Designing a minibinder for a SufE family protein

The binder covers a mostly helical surface of a SufE family protein from Eggerthellaceae, where aromatic and aliphatic side chains lie among charged ones. It has 81 residues and meets this surface mainly through helices 1 and 4. All structures and binding effects here come from computation, not experiment.

Target: MNPACEAQDALVADFEELDDPFFRYEYLLGLAAELPVMSEKDKKRAAKVEGCQSSVWMIVERNDDGTLSFAFESDTLIVRGVLRVMQIVFSERTPADILNCPFNLPARAGLDDLFEAQRRNGMRAIASAIFTQAERAR

Starting binder: MKEKVRKLAEDLLFLVPLMPETLKERLREAVEEFKRRVDNGEEKDPLEAFRRLIERLKEINGGKNEKFDRLLDKFEAMAEQ

Folding the sequences together gives this model.
Amino acid sequence: MNPACEAQDALVADFEELDDPFFRYEYLLGLAAELPVMSEKDKKRAAKVEGCQSSVWMIVERNDDGTLSFAFESDTLIVRGVLRVMQIVFSERTPADILNCPFNLPARAGLDDLFEAQRRNGMRAIASAIFTQAERAR
Amino acid sequence: MKEKVRKLAEDLLFLVPLMPETLKERLREAVEEFKRRVDNGEEKDPLEAFRRLIERLKEINGGKNEKFDRLLDKFEAMAEQ
């Protein structure tokens, strides 16, 4: 069983219980509050993810047990919510588990209704950056 | 405060696509005018300006969507923190 996919499936189920876009938006705001605030020191060493309308910072570190830890930040609350989703799915996973779990939550959870095409492209860019780091860490 | 309410206004724009087509332009224009005034230094009290924006958005909605108004209350509360 892939724990990243189990976490993604659980989040999809949470969004699916919210059959109204306003409730899904509100759920994302709650997730945004869970994302730890990145210090200015950490932002200076973070990579900025290209292809996003909002500013997105990412730090990846390899843990002693071979899993990867992801820290994120953004200047937009809704994007922080999406980053928290990605953190729940992919942080503290092995590179193999990350690479074997495609990120398809936005389509499955109906979040595409909340975002214009440019925003959807930004979400794909963030996921691609995560997978690139997992490939490098294999 | 100015930066805080400016960022919250950006997040409010994510709500506009969820509203009826007949209201979208008015809602967008209200938020963009707030952003412009804050950016140009035209608001001496950015928090009060943000409260006025929230009230304007509720007025445009006309009580038709309770979920929208409830989210607006949350944004106002975030600004006041």

Each design is compared with the working design, the best so far, which is initially the starting binder. Changes always refer to binder residues.

1. What does L18F/K74N do? In helix 1, L18 touches target P21, F22 and L114; in helix 4, K74 forms a salt bridge with target E26. Result: Predicted affinity decreases, and the pair is dropped. F18 keeps the same partners, N74 loses the bridge, and binder F14 leaves target T76. Either the added bulk or the lost charge could be responsible.

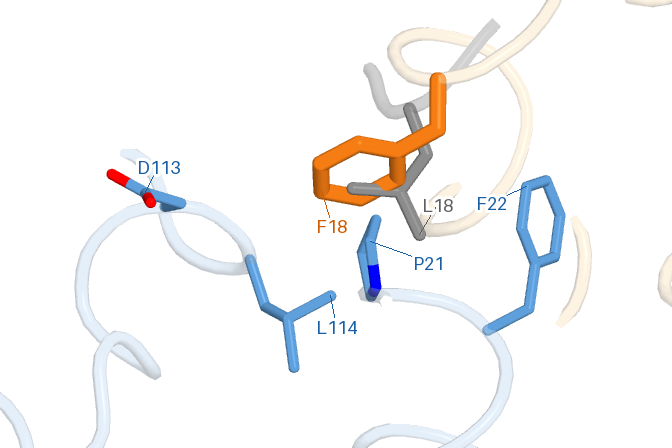
L18F beside target P21, F22 and L114, with the old side chain gray, the new one orange and target residues blue. Throughout, dashed lines are the polar contacts of just the one model drawn; some don't hold up in repeat predictions, and the text doesn't count them.

2. How does L71K fare? In helix 4, L71 lies against target F22, Y25 and E26. Result: Predicted binding is greatly reduced, so leucine stays. K71 gains a salt bridge to target E26 but loses F22, suggesting that a charge pair cannot replace nonpolar contact with that ring.

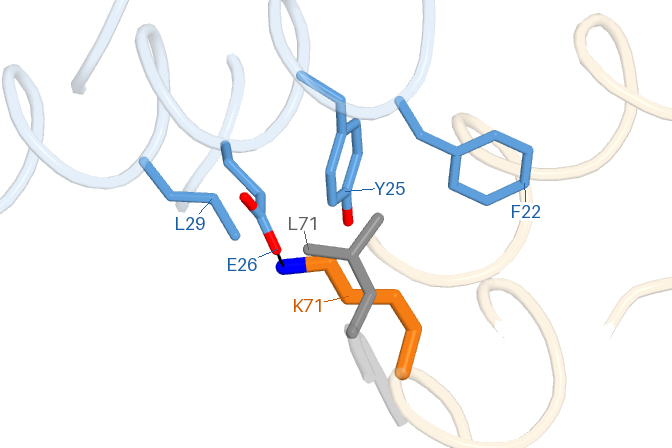
L71K with target F22, Y25, E26 and L29.

3. What about L71Y, replacing the same leucine beside target F22, Y25 and E26? Result: This is expected to hurt badly and is discarded. Y71 hydrogen-bonds to target E26 and the F22 backbone, but binder M19 and F75 lose their contacts with target F22 and Y25, respectively. The larger ring probably disturbs the surrounding fit.

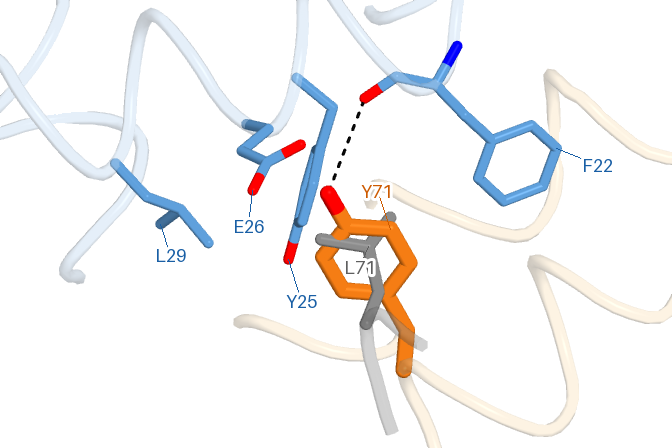
L71Y with target F22, Y25, E26 and L29.

4. What follows from F75L? This helix 4 phenylalanine rests on target Y25. Result: Predicted affinity increases, and F75L enters the working design. Leucine only grazes target Y25, so the contacts do not explain the gain. A smaller side chain may let the helix settle more comfortably.

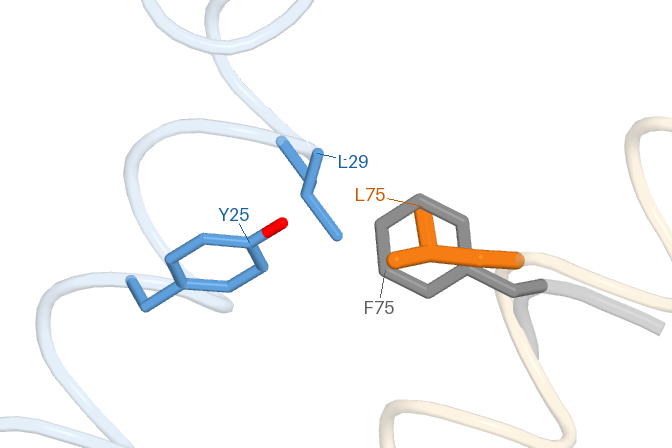
F75L near target Y25 and L29.

5. How does K67E/M78I affect binding? In helix 4, K67 touches target F22 and F23 and forms a salt bridge with D20, while M78 scarcely reaches target L29 and L77. Result: Predicted binding is improved, and both changes are kept. E67 loses the bridge but still touches the rings. Binder I78 and L8 now both meet target L77. Better burial of that leucine may explain the gain, though neither change is tested alone.

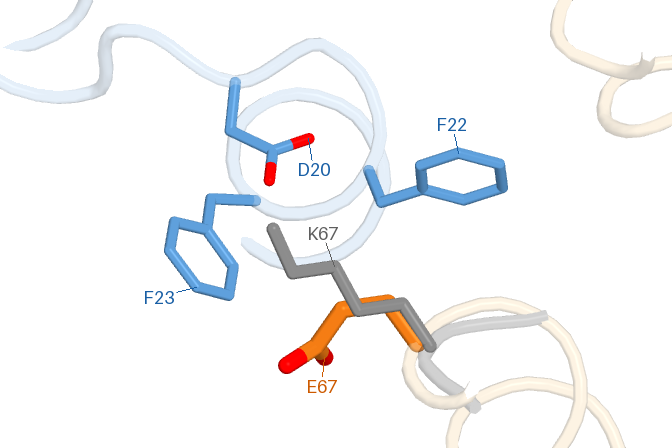
K67E with target D20, F22 and F23.

6. What happens with L75W? In the working design, L75 of helix 4 now contacts target L29. Result: Predicted affinity decreases sharply, and L75 remains. W75 hydrogen-bonds to target Y25 and touches L29 and L77, but binder R70 loses its salt bridge to target E26. Leucine, phenylalanine and tryptophan fare worse in order of size here, suggesting limited room.

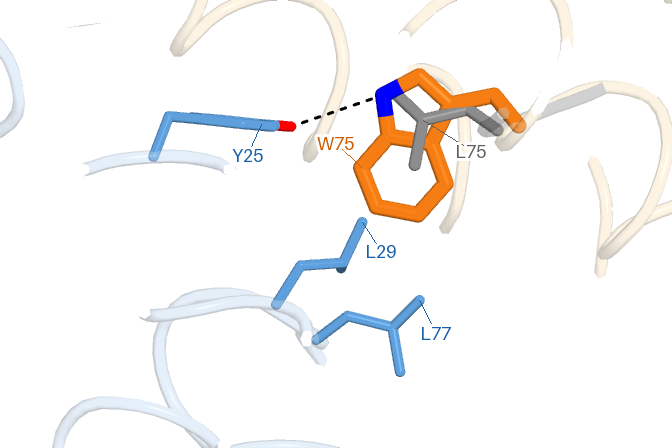
L75W among target Y25, L29 and L77.

7. What is the effect of M19S/N65G? Both original residues sit in binder loops and touch target F22. Result: The pair is expected to hurt and is set aside. Neither replacement holds a steady contact with the target. The shorter residues probably leave the ring more exposed, though their separate effects are unknown.

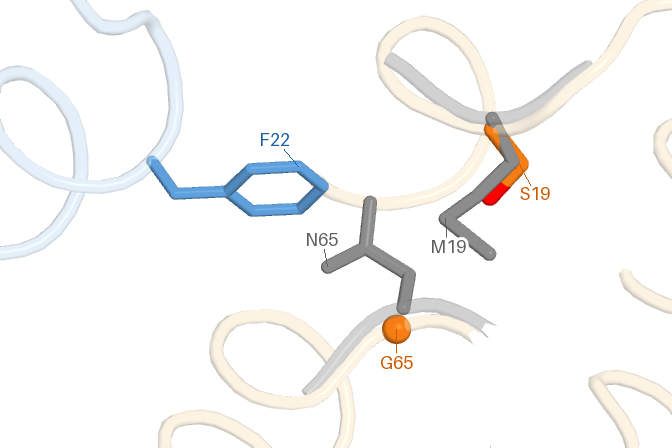
M19S/N65G around target F22.

8. How does D11Y perform? In helix 1, D11 touches target T76 and L77, makes a backbone hydrogen bond with target Y25, and hydrogen-bonds to the backbone of target L77 and I78. Result: Predicted binding is greatly reduced, so D11 stays. Y11 bonds to the target Y25 backbone and reaches L29, but the bonds to target L77 and I78 disappear, as does the salt bridge from binder E10 to target R119. Aspartate probably caps exposed backbone amides at the start of a target helix, a job that suits a short carboxylate.

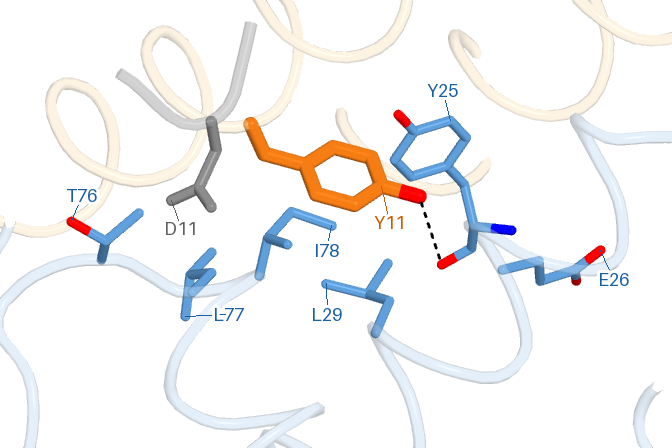
D11Y with target Y25, L29, T76, L77 and I78.

9. What does K7H/P17Y do? In helix 1, K7 touches target D75 and P17 touches target E116. Result: Predicted affinity increases, and both changes join the working design. H7 retains its partner, Y17 spreads across target L114, F115 and E116, and binder L18 gains target Y25. Broader coverage and removal of a helical proline are plausible reasons, but H7 may also contribute.

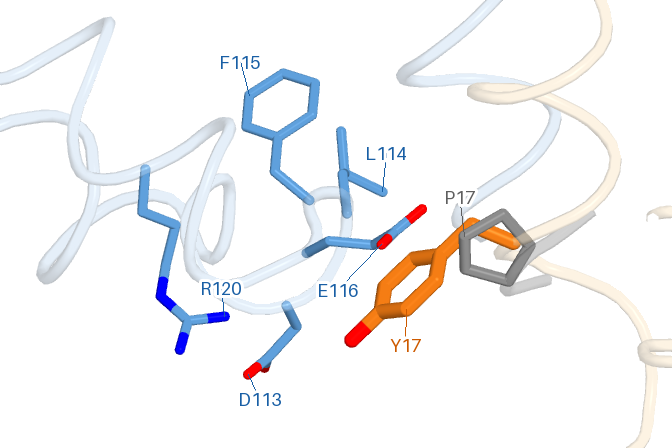
P17Y beside target L114, F115 and E116.

10. What comes of F14I/I78L? In helix 1, F14 contacts target Y25, T76, I78, V79, F115 and R119; the binder's own I78, in helix 4, meets target L77. Result: Predicted binding is essentially unchanged, and the pair is not adopted. I14 loses target T76 and V79, while L78 only brushes target L77. The lost contacts seem to matter little in this combination.

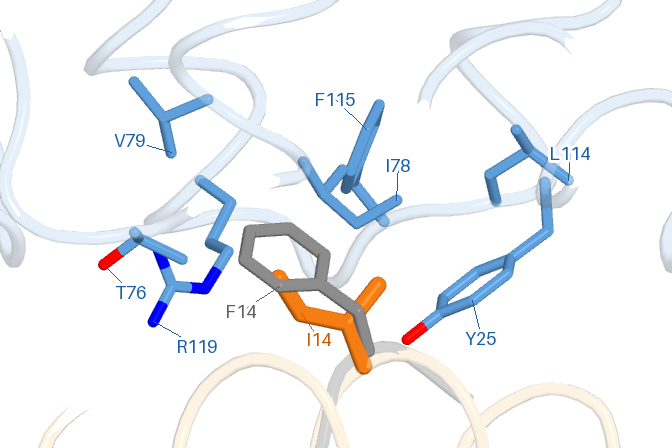
F14I with target Y25, T76, I78, V79, F115 and R119.

11. How does D11L/Y17W fare? In helix 1, D11 bonds to the backbone of target L77 and I78, and Y17 covers target L114, F115 and E116. Result: The pair is expected to hurt severely and is dropped. The binder can no longer be placed reliably, so its new contacts are unknown. Loss of the aspartate's hydrogen bonds would fit design 8, although W17 may share the blame.

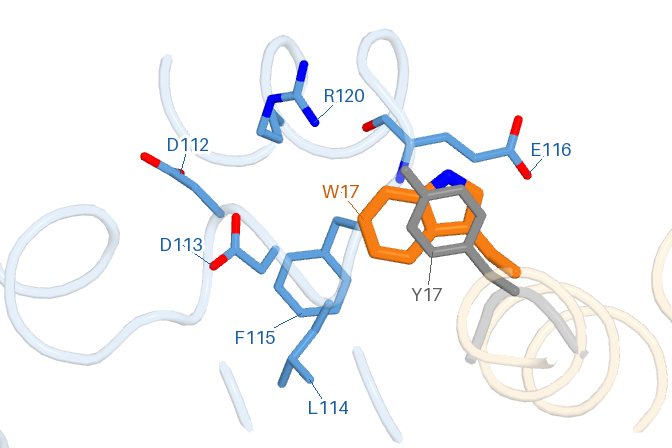
Y17W near target L114, F115 and E116, with the variant laid onto the earlier design's pose.

12. Does N65M alter binding? This loop asparagine lies against target F22. Result: Predicted affinity stays about level, and N65 is retained. Methionine touches the same ring, so greater hydrophobicity here seems to add little.

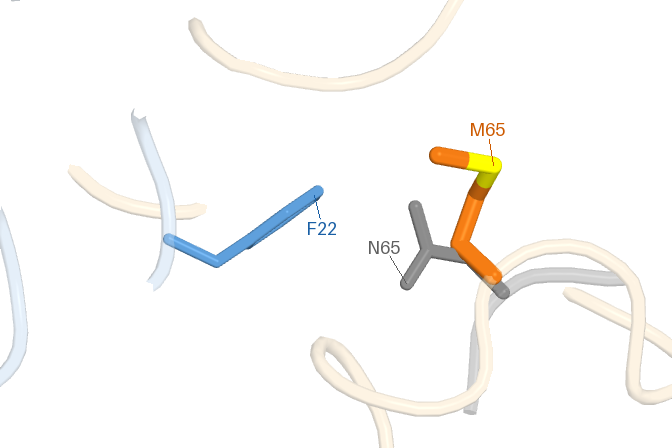
N65M beside target F22.

13. What happens with E66P/E67K? At the start of helix 4, E66 has no lasting target contact, while E67 touches target F22 and F23 near the like-charged target E26. Result: Predicted binding is about the same, and neither change is kept. P66 stays clear of the target, and K67 restores the salt bridge to target D20. That bridge may be worth little, or the proline may offset it.

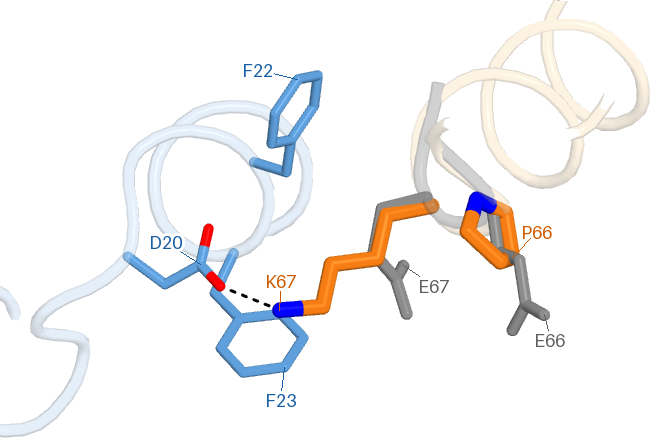
E66P/E67K with target D20, F22 and F23.

14. What about L18Y? In helix 1, L18 now sits against target P21, F22, Y25 and L114. Result: Predicted affinity decreases, so leucine remains. Tyrosine has the same neighbours, leaving the loss unexplained by contacts alone. Together with design 1, this suggests that an aromatic ring fits here less well than leucine.

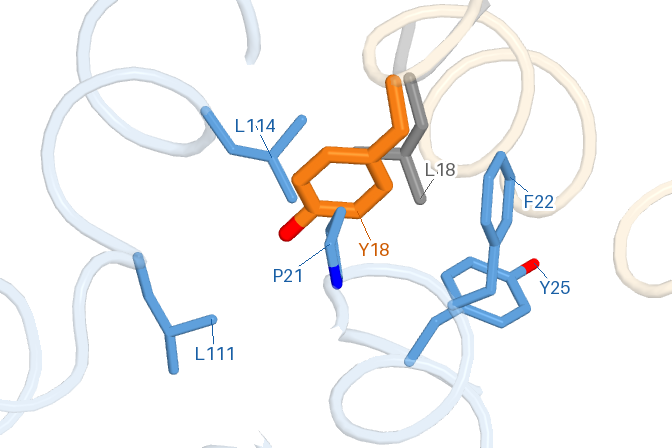
L18Y among target P21, F22, Y25 and L114.

15. How does F14A/E67K perform? In helix 1, F14 spans target Y25, T76, I78, V79, F115 and R119; in helix 4, E67 meets target F22 and F23. Result: Predicted binding is roughly unchanged, and the working design stands. A14 makes only glancing contacts, K67 pairs with target D20, and binder E10 gains a backbone hydrogen bond with target R119. These gains may compensate for the missing ring, or the ring may matter less than its contacts imply.

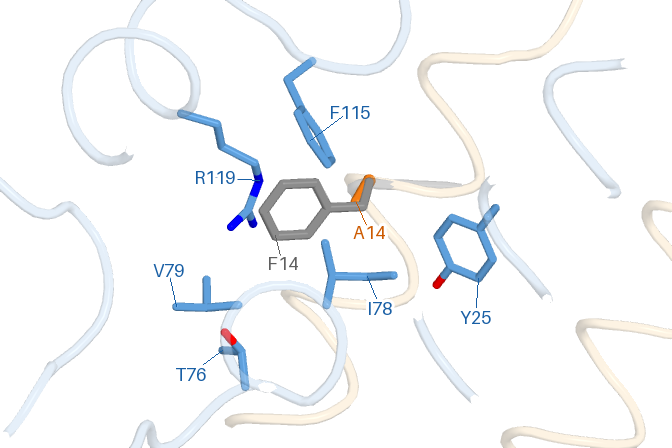
F14A with target Y25, I78, F115 and R119.

16. What does F14Y/L15M do? In helix 1, F14 occupies that same patch, including target V79 and R119, and L15 touches target F22 and Y25. Result: Predicted binding is reduced, and the pair is discarded. Y14 gains a hydrogen bond to target R119 but loses V79, while M15 keeps leucine's partners. Burying a hydroxyl or ordering a flexible methionine could each carry a cost.

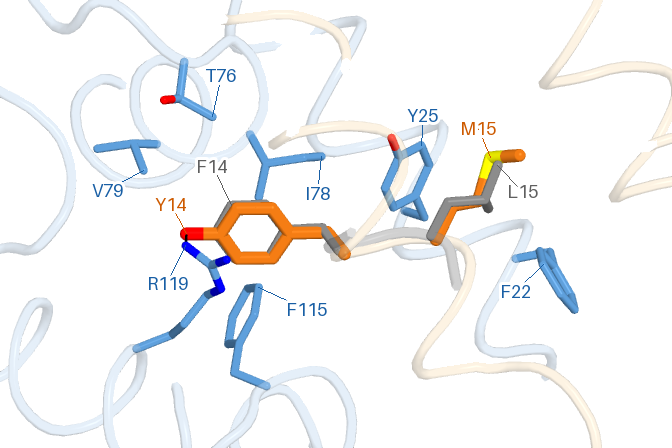
F14Y/L15M with target F22, Y25, V79 and R119.

The best overall is design 9, carrying K7H/P17Y/K67E/F75L/M78I. Its predicted binding is greatly improved over the start, and its interface is modelled with confidence.

Final binder: MKEKVRHLAEDLLFLVYLMPETLKERLREAVEEFKRRVDNGEEKDPLEAFRRLIERLKEINGGKNEEFDRLLDKLEAIAEQ

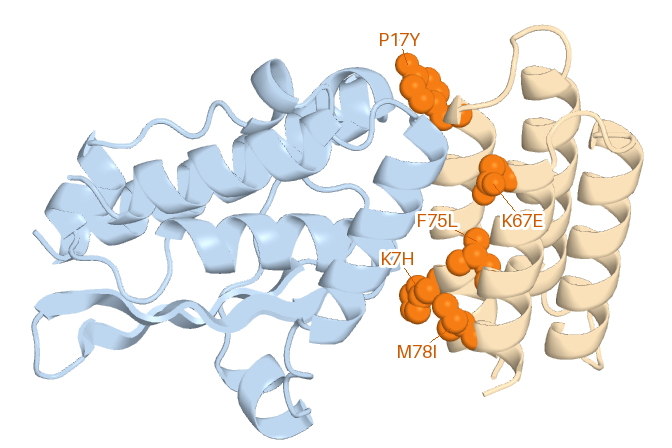
The final complex, with the target pale blue, the binder pale orange and side chains that differ from the start as orange spheres.

The predictions favor a polar anchor amid closely fitted nonpolar side chains. The anchor is binder D11, which bonds to the backbone of target L77 and I78. Around target F22 and Y25, leucine is preferred at binder positions 18 and 71, supported by L15, F68 and loop residues long enough to reach target F22. Binder position 75 favors leucine over larger rings. Binder Y17 against target L114 to E116, and binder I78 against target L77, belong to favorable pairs with H7 and E67, respectively. Salt bridges link binder R70 and K74 to target E26, and binder E10 to target R119.

Binder position 65 accepts asparagine or methionine, and in the combinations tried, position 14 accepts smaller nonpolar residues and position 67 either charge. The predictions argue against replacing binder D11, putting lysine at 71, shortening 19 and 65 together, or placing aromatic rings at 18, 71 or 75, even where the new side chain offers an extra hydrogen bond or salt bridge.